# Fitting a minibinder to an acidic protein surface

A surface that mixes carboxylates with hydrophobic side chains poses a chemical problem: a binder must cover the nonpolar groups without leaving the neighboring charges short of water or polar partners. The site considered here, formed mostly of strands, is such a surface. It belongs to the dihydrolipoyllysine-residue acetyltransferase component of the pyruvate dehydrogenase complex from Actinomycetes.

Target sequence, possibly a single domain of the protein: MSGAENTVDIHVPDFGHGLTDALVVEWLVSVGDVVERGDVVAVLETDKSSVELMAERAGTVVEIVVGARSITTSGSVLYKLDERR

Starting minibinder, 94 residues: SLRHMSKRALARRLREHRRRMPRIHRLLRELEEAVEAGDYDRAAEILERLVEAAAEPSDILFVIFILEKLMEKYPEKEEFARQAEEVIAYLRAQ

A model of the two together, with the target as the first chain:
């Protein structure tokens, strides 16, 4: 695992439409998994729609901060990646 | 423990989730419209359909989550608050 300099906090995205909260339904990745840009990492539900959350950058999953079946809010840290290879 | 599910089993669960959710979202939208209009007979009917549609534990949590948000959005709709609290208590007992 790299040091803190390569660890990136991935925040809950802005879902638009004034939506601030979502239920994390399921994680499709686990700590230690390598993800690529475009990989679906989780399914979230908002009051307007289902969101298949995609990785916007490549890396190794270091931490899942908000677990499955938990509520999260826009702007919160959702999970962490290590971008170093 | 649950992390050992195969990729195929996970994909199937996600497809089934996608299949169920449009109806739940539609019912929730219709519920909000009924609450805004003060049509509590209609709201009660929709709440019954939501209970029937919430087939999986994640559906139940999602319905509770949205009902609580609707109660916060319409604090003046006291009859809806009573209806929603009853449904939430029922769903949590499942």
């Amino acid at each position: 695992m790299s040091g803190a300099e390569n660890t990136v906090d991935i925040h809950v995205p802005d879902f638009g439409h004034g939506l601030t909260d979502a239920l994390v339904v399921e994680w499709l990745v686990s700590v230690g998994d390598v993800v690529e840009r475009g990989d679906v990492v989780a399914v979230l539900e908002t009051d307007k729609s289902s969101v298949e959350l995609m990785a916007e950058r490549a890396g190794t999953v270091v931490e899942i901060v908000v677990g499955a079946r938990s509520i999260t809010t826009s702007g919160s840290v959702l999970y962490k990646l290590d971008e170093r290879r | 423990s649950l992390r050992h599910m195969s990729k195929r089993a996970l994909a199937r669960r996600l497809r089934e989730h996608r299949r169920r959710m449009p109806r739940i979202h539609r019912l929730l939208r219709e519920l909000e419209e009924a609450v805004e209009a003060g049509d509590y007979d209609r709201a009660a009917e929709i709440l019954e359909r939501l209970v029937e549609a919430a087939a999986e534990p994640s559906d139940i949590l999602f319905v509770i989550f949205i009902l609580e948000k609707l109660m916060e959005k319409y604090p003046e709709k006291e009859e809806f608050a009573r209806q929603a609290e009853e449904v939430i208590a029922y769903l949590r007992a499942q």

All structures and binding outcomes described here are computed, and none has been measured in the laboratory.

At the start, binder helix 1 lays L14 against target L28 and V43, gathers H17, M21 and H25 around target E45, and forms salt bridges from R13 and R18 to target E26 and E52, respectively. Binder helix 3 meets the target through L61, F62, F65, I66 and K69. Each trial mutates the working design, meaning the best binder so far, and is judged against it.

## Trial 1: F62H

F62H brings a large predicted loss. In helix 3, binder F62 rests against target E45 and T46, whereas the histidine variant cannot be placed on the target with confidence. Histidine keeps a ring but is smaller and more polar, which suggests that this spot needs a broad nonpolar face. F62 stays.

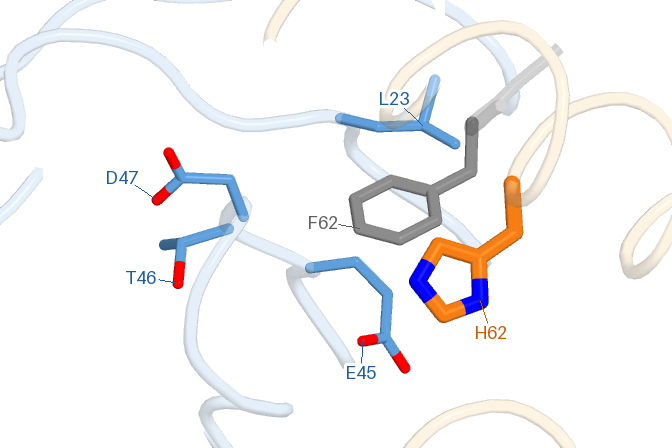
F62H beside target L23, E45, T46 and D47, with the old side chain gray, the new one orange and target residues blue. Here and below, any dashes link polar atoms that lie close in one sampled model; the discussion ignores those that don't recur across predictions.

## Trial 2: L10K

With L10K, the design is more likely to bind, by the model. Binder L10, in helix 1, only grazes target E26 and L28. K10 packs against target L28, and binder L14 gains contacts with target V40 and E52. Lysine plausibly suits this position because its hydrocarbon stem can pack while its charged tip complements an acidic surface. The working design takes on K10.

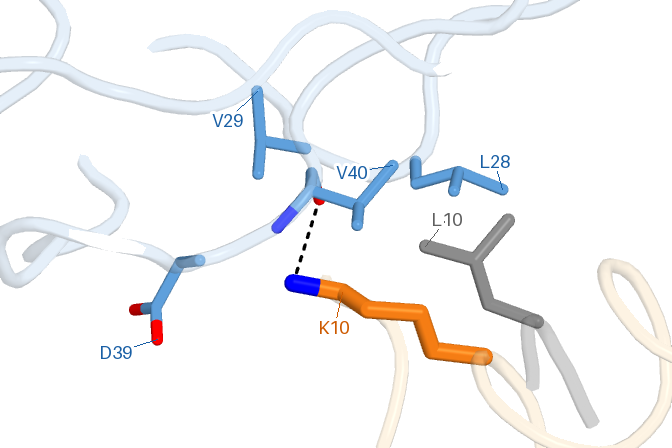
L10K near target L28, V29, D39 and V40, with the old binder overlaid on the new pose.

## Trial 3: R3A

R3A leaves predicted binding about the same. R3, in the binder's N-terminal loop, has a backbone hydrogen bond with target S30, while A3 makes no lasting contact. That bond apparently contributes little in this setting. The working design keeps R3.

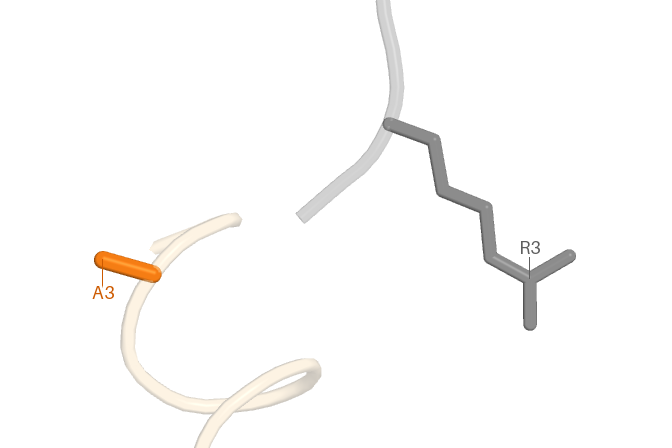
R3A, with the old binder overlaid on the new pose and no target residue near enough to draw.

## Trial 4: H17V

The model rates H17V less likely to bind. Binder H17, in helix 1, lies against target V43 and E45 and hydrogen bonds to the latter. Valine only brushes target V43. Being short and without a side-chain donor, it probably fails to replace either the reach or the polar chemistry of histidine. H17 is retained.

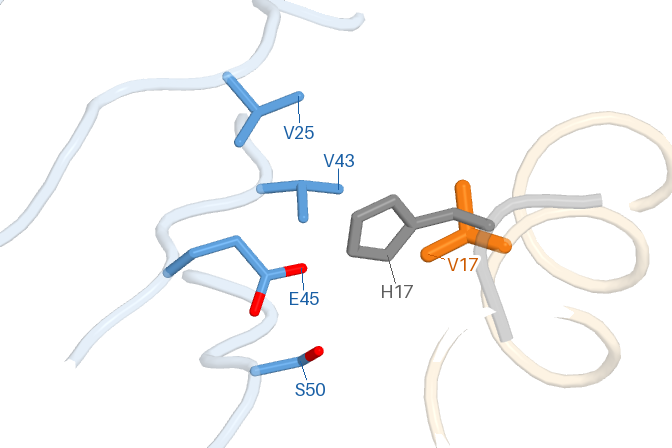
H17V with target V25, V43, E45 and S50.

## Trial 5: R13L

R13L makes no appreciable difference to the prediction. Binder R13, in helix 1, both packs against target E26 and forms a salt bridge with it. Leucine gives up the charge pair but touches target L28 as well as E26, so added packing may offset the lost attraction. The mutation is not carried forward.

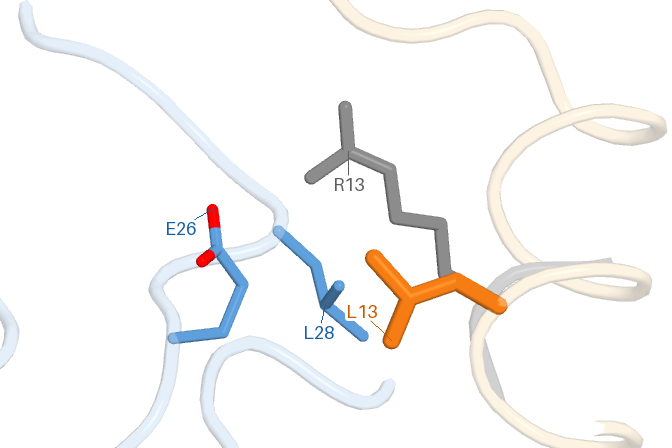
R13L next to target E26 and L28.

## Trial 6: L2P

L2P yields a predicted gain. Neither leucine nor proline holds a steady contact with the target from this binder loop position, so the contacts do not explain the result. Proline restricts backbone rotation and might steady the N-terminus, but that is conjecture. P2 joins K10 in the working design.

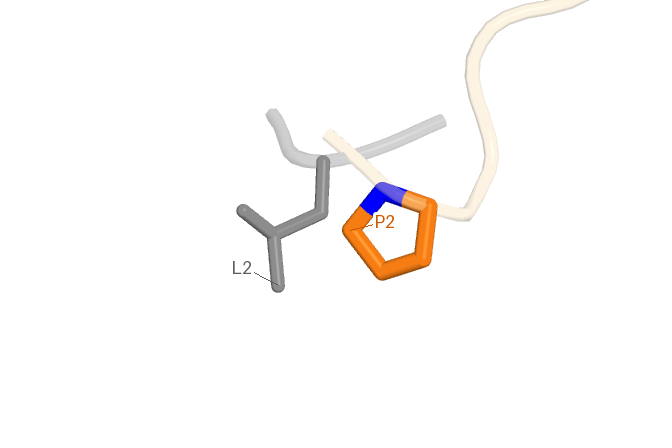
L2P, with the old binder superimposed on the new pose and no target residue within drawing range.

## Trial 7: L14Y

By the model, L14Y makes binding far less likely. Binder L14, in helix 1, sits against target L28, V40 and E52. Tyrosine trades target V40 for V43 and adds a hydrogen bond to target E52, while binder H17 gains packing with target V25 and E45. However, binder R3 loses its backbone hydrogen bond with target S30, and binder M5 leaves target L28. The larger ring may shift the binder enough to dislodge its loop. L14 stays.

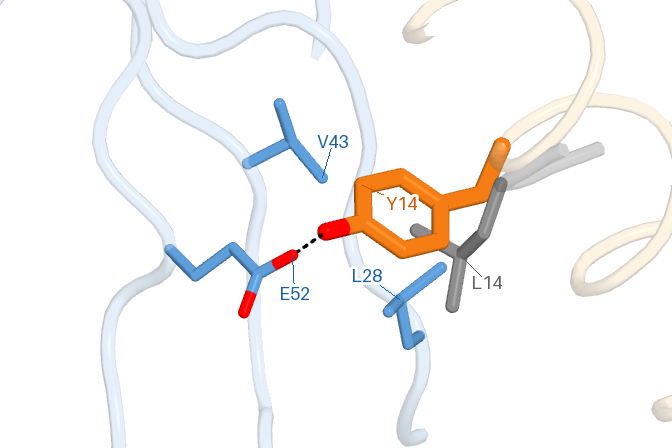
L14Y among target L28, V43 and E52, with the old binder laid onto the new pose.

## Trial 8: M5V

A predicted loss follows from M5V. M5 reaches from the binder's loop to target L28, but valine finds no stable partner. Binder L14 also loses target V40, although binder H17 gains packing against target E45. The short, branched valine probably cannot span the distance that methionine covers. M5 is kept.

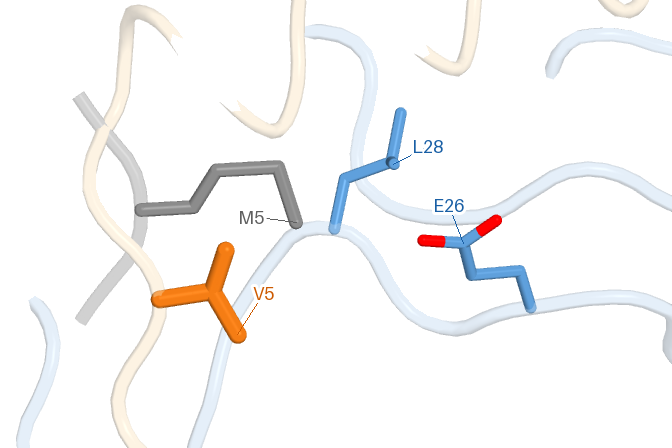
M5V near target E26 and L28.

## Trial 9: L61I

L61I is about as likely to bind as the working design, by the model. Binder L61, in helix 3, leans on target R69; isoleucine preserves that contact and adds target L23. The position seems to accept either hydrophobic shape, and the extra contact brings no evident benefit. L61 remains.

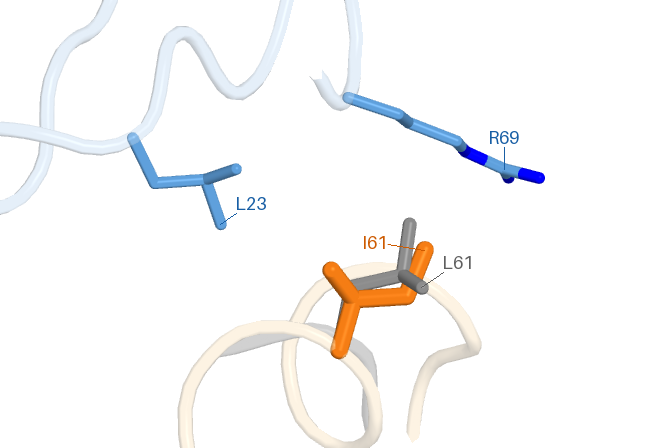
L61I with target L23 and R69.

## Trial 10: M21H

For M21H, the predicted loss is large. Binder M21, in helix 1, packs against target E45, and the histidine variant has no reliable bound arrangement. Although binder H17 and H25 can hydrogen bond to that glutamate, a rigid polar ring apparently cannot stand in for the flexible nonpolar chain between them. M21 stays.

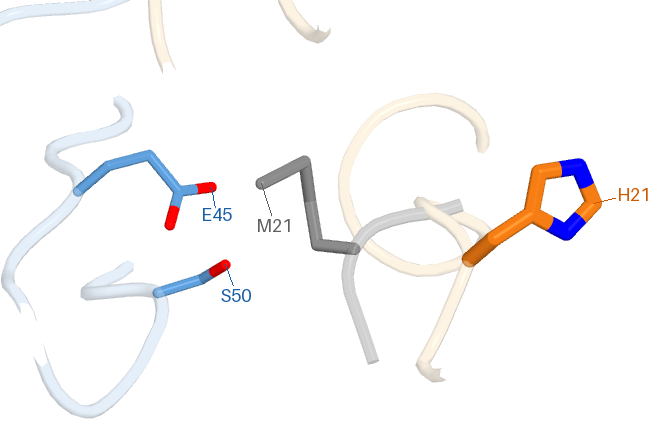
M21H beside target E45 and S50, with the variant laid onto the earlier design's pose.

## Trial 11: R13W

R13W makes the design more likely to bind, by the model. The salt bridge from binder helix 1 to target E26 disappears, and tryptophan instead spreads across target V25, E26 and V43. Leucine here merely matches arginine, so the benefit probably comes from the breadth of the indole ring more than from hydrophobicity alone. W13 enters the working design alongside P2 and K10.

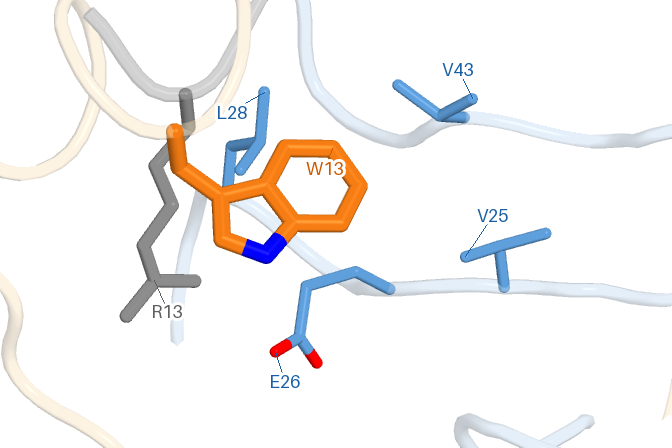
R13W with target V25, E26, L28 and V43.

## Trial 12: F65E

F65E causes a large predicted loss. In helix 3, binder F65 covers target D21, A22, L23 and I71; with glutamate, the model settles on no trustworthy pose. The mutation removes a ring from a largely nonpolar patch and may also introduce repulsion from target D21. F65 is retained.

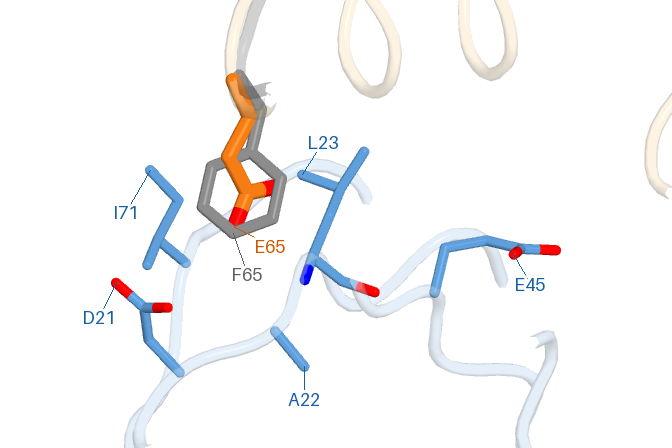
F65E near target D21, A22, L23, E45 and I71, with the variant overlaid on the earlier design's pose.

## Trial 13: M21L

The model finds M21L much less likely to bind. Leucine keeps the contact that binder M21 makes with target E45 and adds target S50, so the contacts offer no clear explanation. Since histidine also fares badly, this helix 1 position may depend on methionine's slender, unbranched shape. The working design is unchanged.

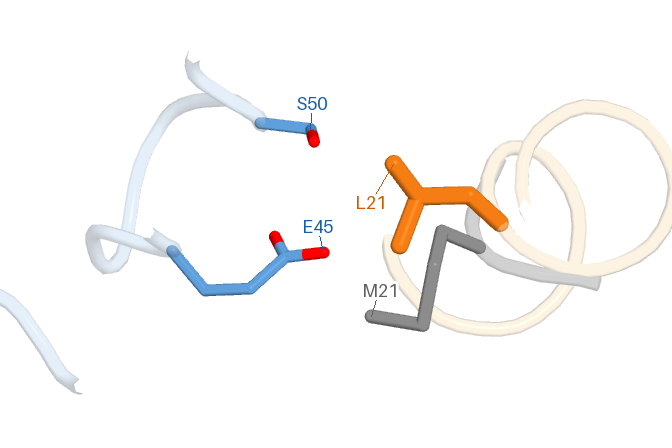
M21L next to target E45 and S50.

## Trial 14: F65N

With F65N, predicted binding falls sharply. Of the target patch beneath binder F65, asparagine only skims I71, and new packing between binder F62 and target L23 does not compensate. Asparagine is neutral, so charge repulsion cannot account for both results at this position. Loss of the large hydrophobic ring is the likelier common cause, and F65 stays.

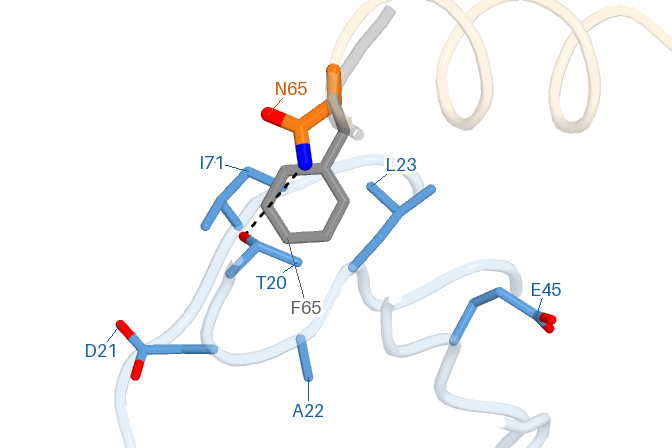
F65N with target T20, D21, A22, L23, E45 and I71.

## Trial 15: P2L+R3A

Together, P2L+R3A give a predicted gain. Beforehand, binder P2 scarcely reaches target S30, and binder R3 has a backbone hydrogen bond with it. Afterward, binder L2 packs against target E26 and forms a backbone-to-backbone hydrogen bond with target W27, while binder A3 settles on target V29 and S30. The loop appears to lie along the edge of a target strand.

Neither mutation can take the credit alone. The same L2 and A3 bring no gain in trial 3, where the binder still has R13, so their benefit may depend on W13. The working design now carries L2, A3, K10 and W13.

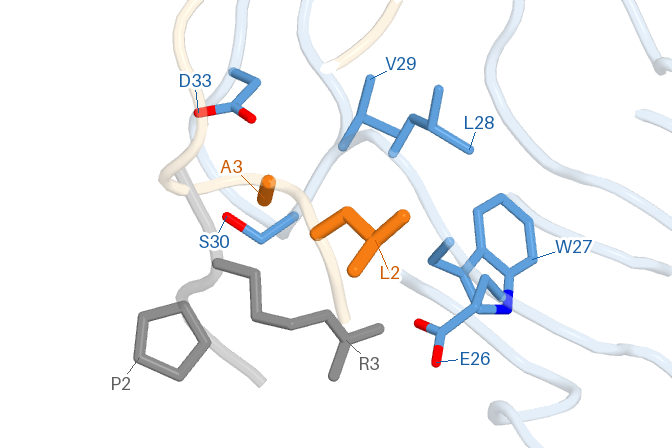
P2L+R3A beside target E26, W27, L28, V29, S30 and D33, with the old binder overlaid on the new pose.

## Trial 16: L2Y+A3L

L2Y+A3L produces a large predicted loss. Both binder loop positions lose their hold on the target, including the backbone bond to target W27, and binder L14 loses target V40. Binder H4 gains a hydrogen bond to target S30, M5 packing with target E26, and K10 a salt bridge to target D33, but these do not make up the difference. The bulkier pair may not fit along the strand, though their separate effects are unknown. Neither is kept.

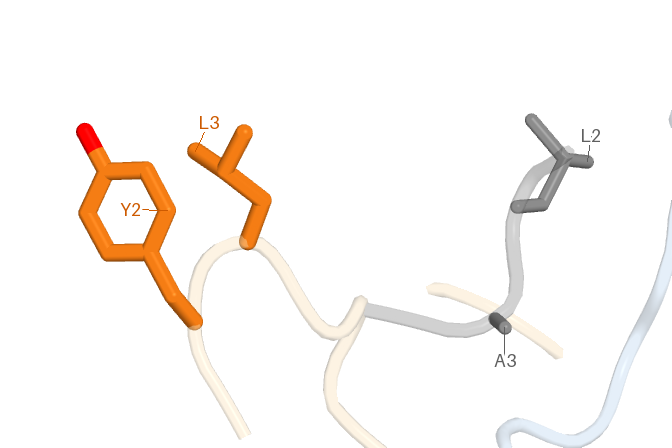
L2Y+A3L, with the old binder laid onto the new pose and no target residue close enough to show.

## Trial 17: Y90F

The prediction is essentially unchanged by Y90F. Binder position 90 lies in helix 4, where neither ring makes persistent contact with the target. Removing the hydroxyl therefore seems to matter little to the interface. Y90 remains.

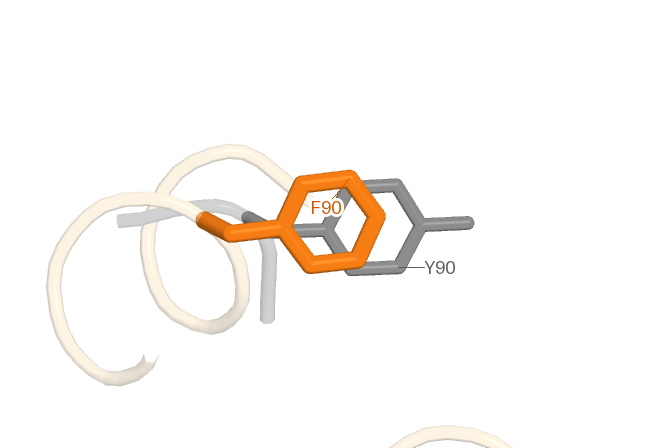
Y90F, with no target residue near enough to draw.

## Trial 18: L2F

L2F leaves the design less likely to bind, by the model. Phenylalanine in the binder loop still touches target E26 and adds target L28, but the backbone bond to target W27 is gone. Binder H17 gains target V25, while binder L14 loses target V40. The ring may find its packing at the cost of backbone alignment. L2 is kept.

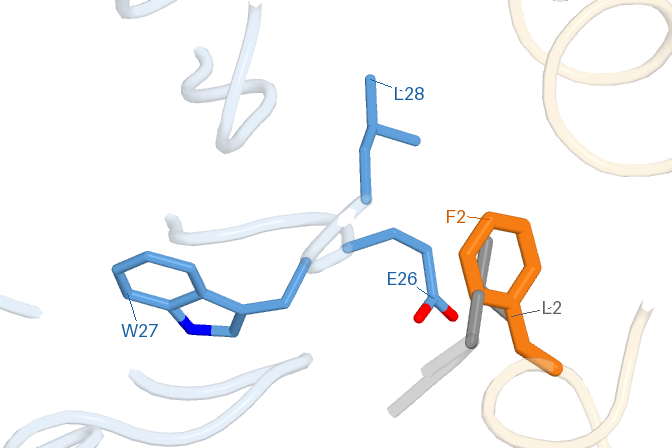
L2F near target E26, W27 and L28, with the old binder superimposed on the new pose.

## Trial 19: L61E

L61E results in a large predicted loss. Binder L61 packs from helix 3 against target R69, whereas glutamate hardly touches that arginine and forms no salt bridge, despite its opposite charge. Given that isoleucine is tolerated, the useful interaction is probably nonpolar packing against the arginine side chain. L61 stays.

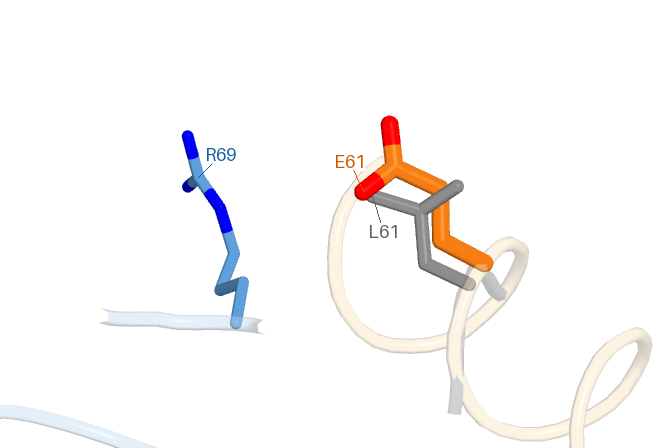
L61E beside target R69, with the old binder overlaid on the new pose.

## The resulting design

The best design overall is the one from trial 15, which differs from the start by R3A+L10K+R13W, with position 2 restored to leucine. By the model, it is far more likely to bind than the starting design, and its interface is predicted with confidence.

Final sequence: SLAHMSKRAKARWLREHRRRMPRIHRLLRELEEAVEAGDYDRAAEILERLVEAAAEPSDILFVIFILEKLMEKYPEKEEFARQAEEVIAYLRAQ

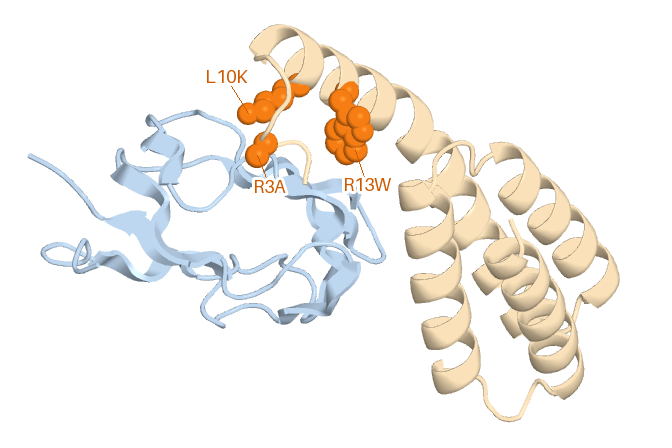
The whole final complex, with the target pale blue, the binder pale orange and the side chains that differ from the start shown as orange spheres.

## What this target wants from a binder

Despite the site's acidity, the predictions favor well-fitted nonpolar packing, supported by polar groups in particular places. On binder helix 1, that means a broad aromatic at 13 over target E26 and V43, leucine at 14 against target L28 and V40, and methionine at 21 against target E45. Histidine at binder position 17 supplies a hydrogen bond to target E45, and lysine at 10 both packs against target L28 and hydrogen bonds to its backbone.

On binder helix 3, the predictions favor leucine or isoleucine at 61 and phenylalanine at 62 and 65. In the binder's N-terminal loop, they favor methionine at 5 and, with W13 present, L2 and A3 lying along target E26 to S30. Binder R18, H25 and K69 provide polar partners for target E52, E45 and the D21/D47 pair, respectively, although no trial tests them.

The changes to avoid, by the model, are polar or charged replacements at binder positions 61, 62 and 65, tyrosine at 14, valine at 5 or 17, histidine or leucine at 21, and an aromatic at 2, whether alone or with leucine at 3. An added hydrogen bond or salt bridge does not by itself bring a predicted gain, so each mutation is best judged by what it does across the whole interface.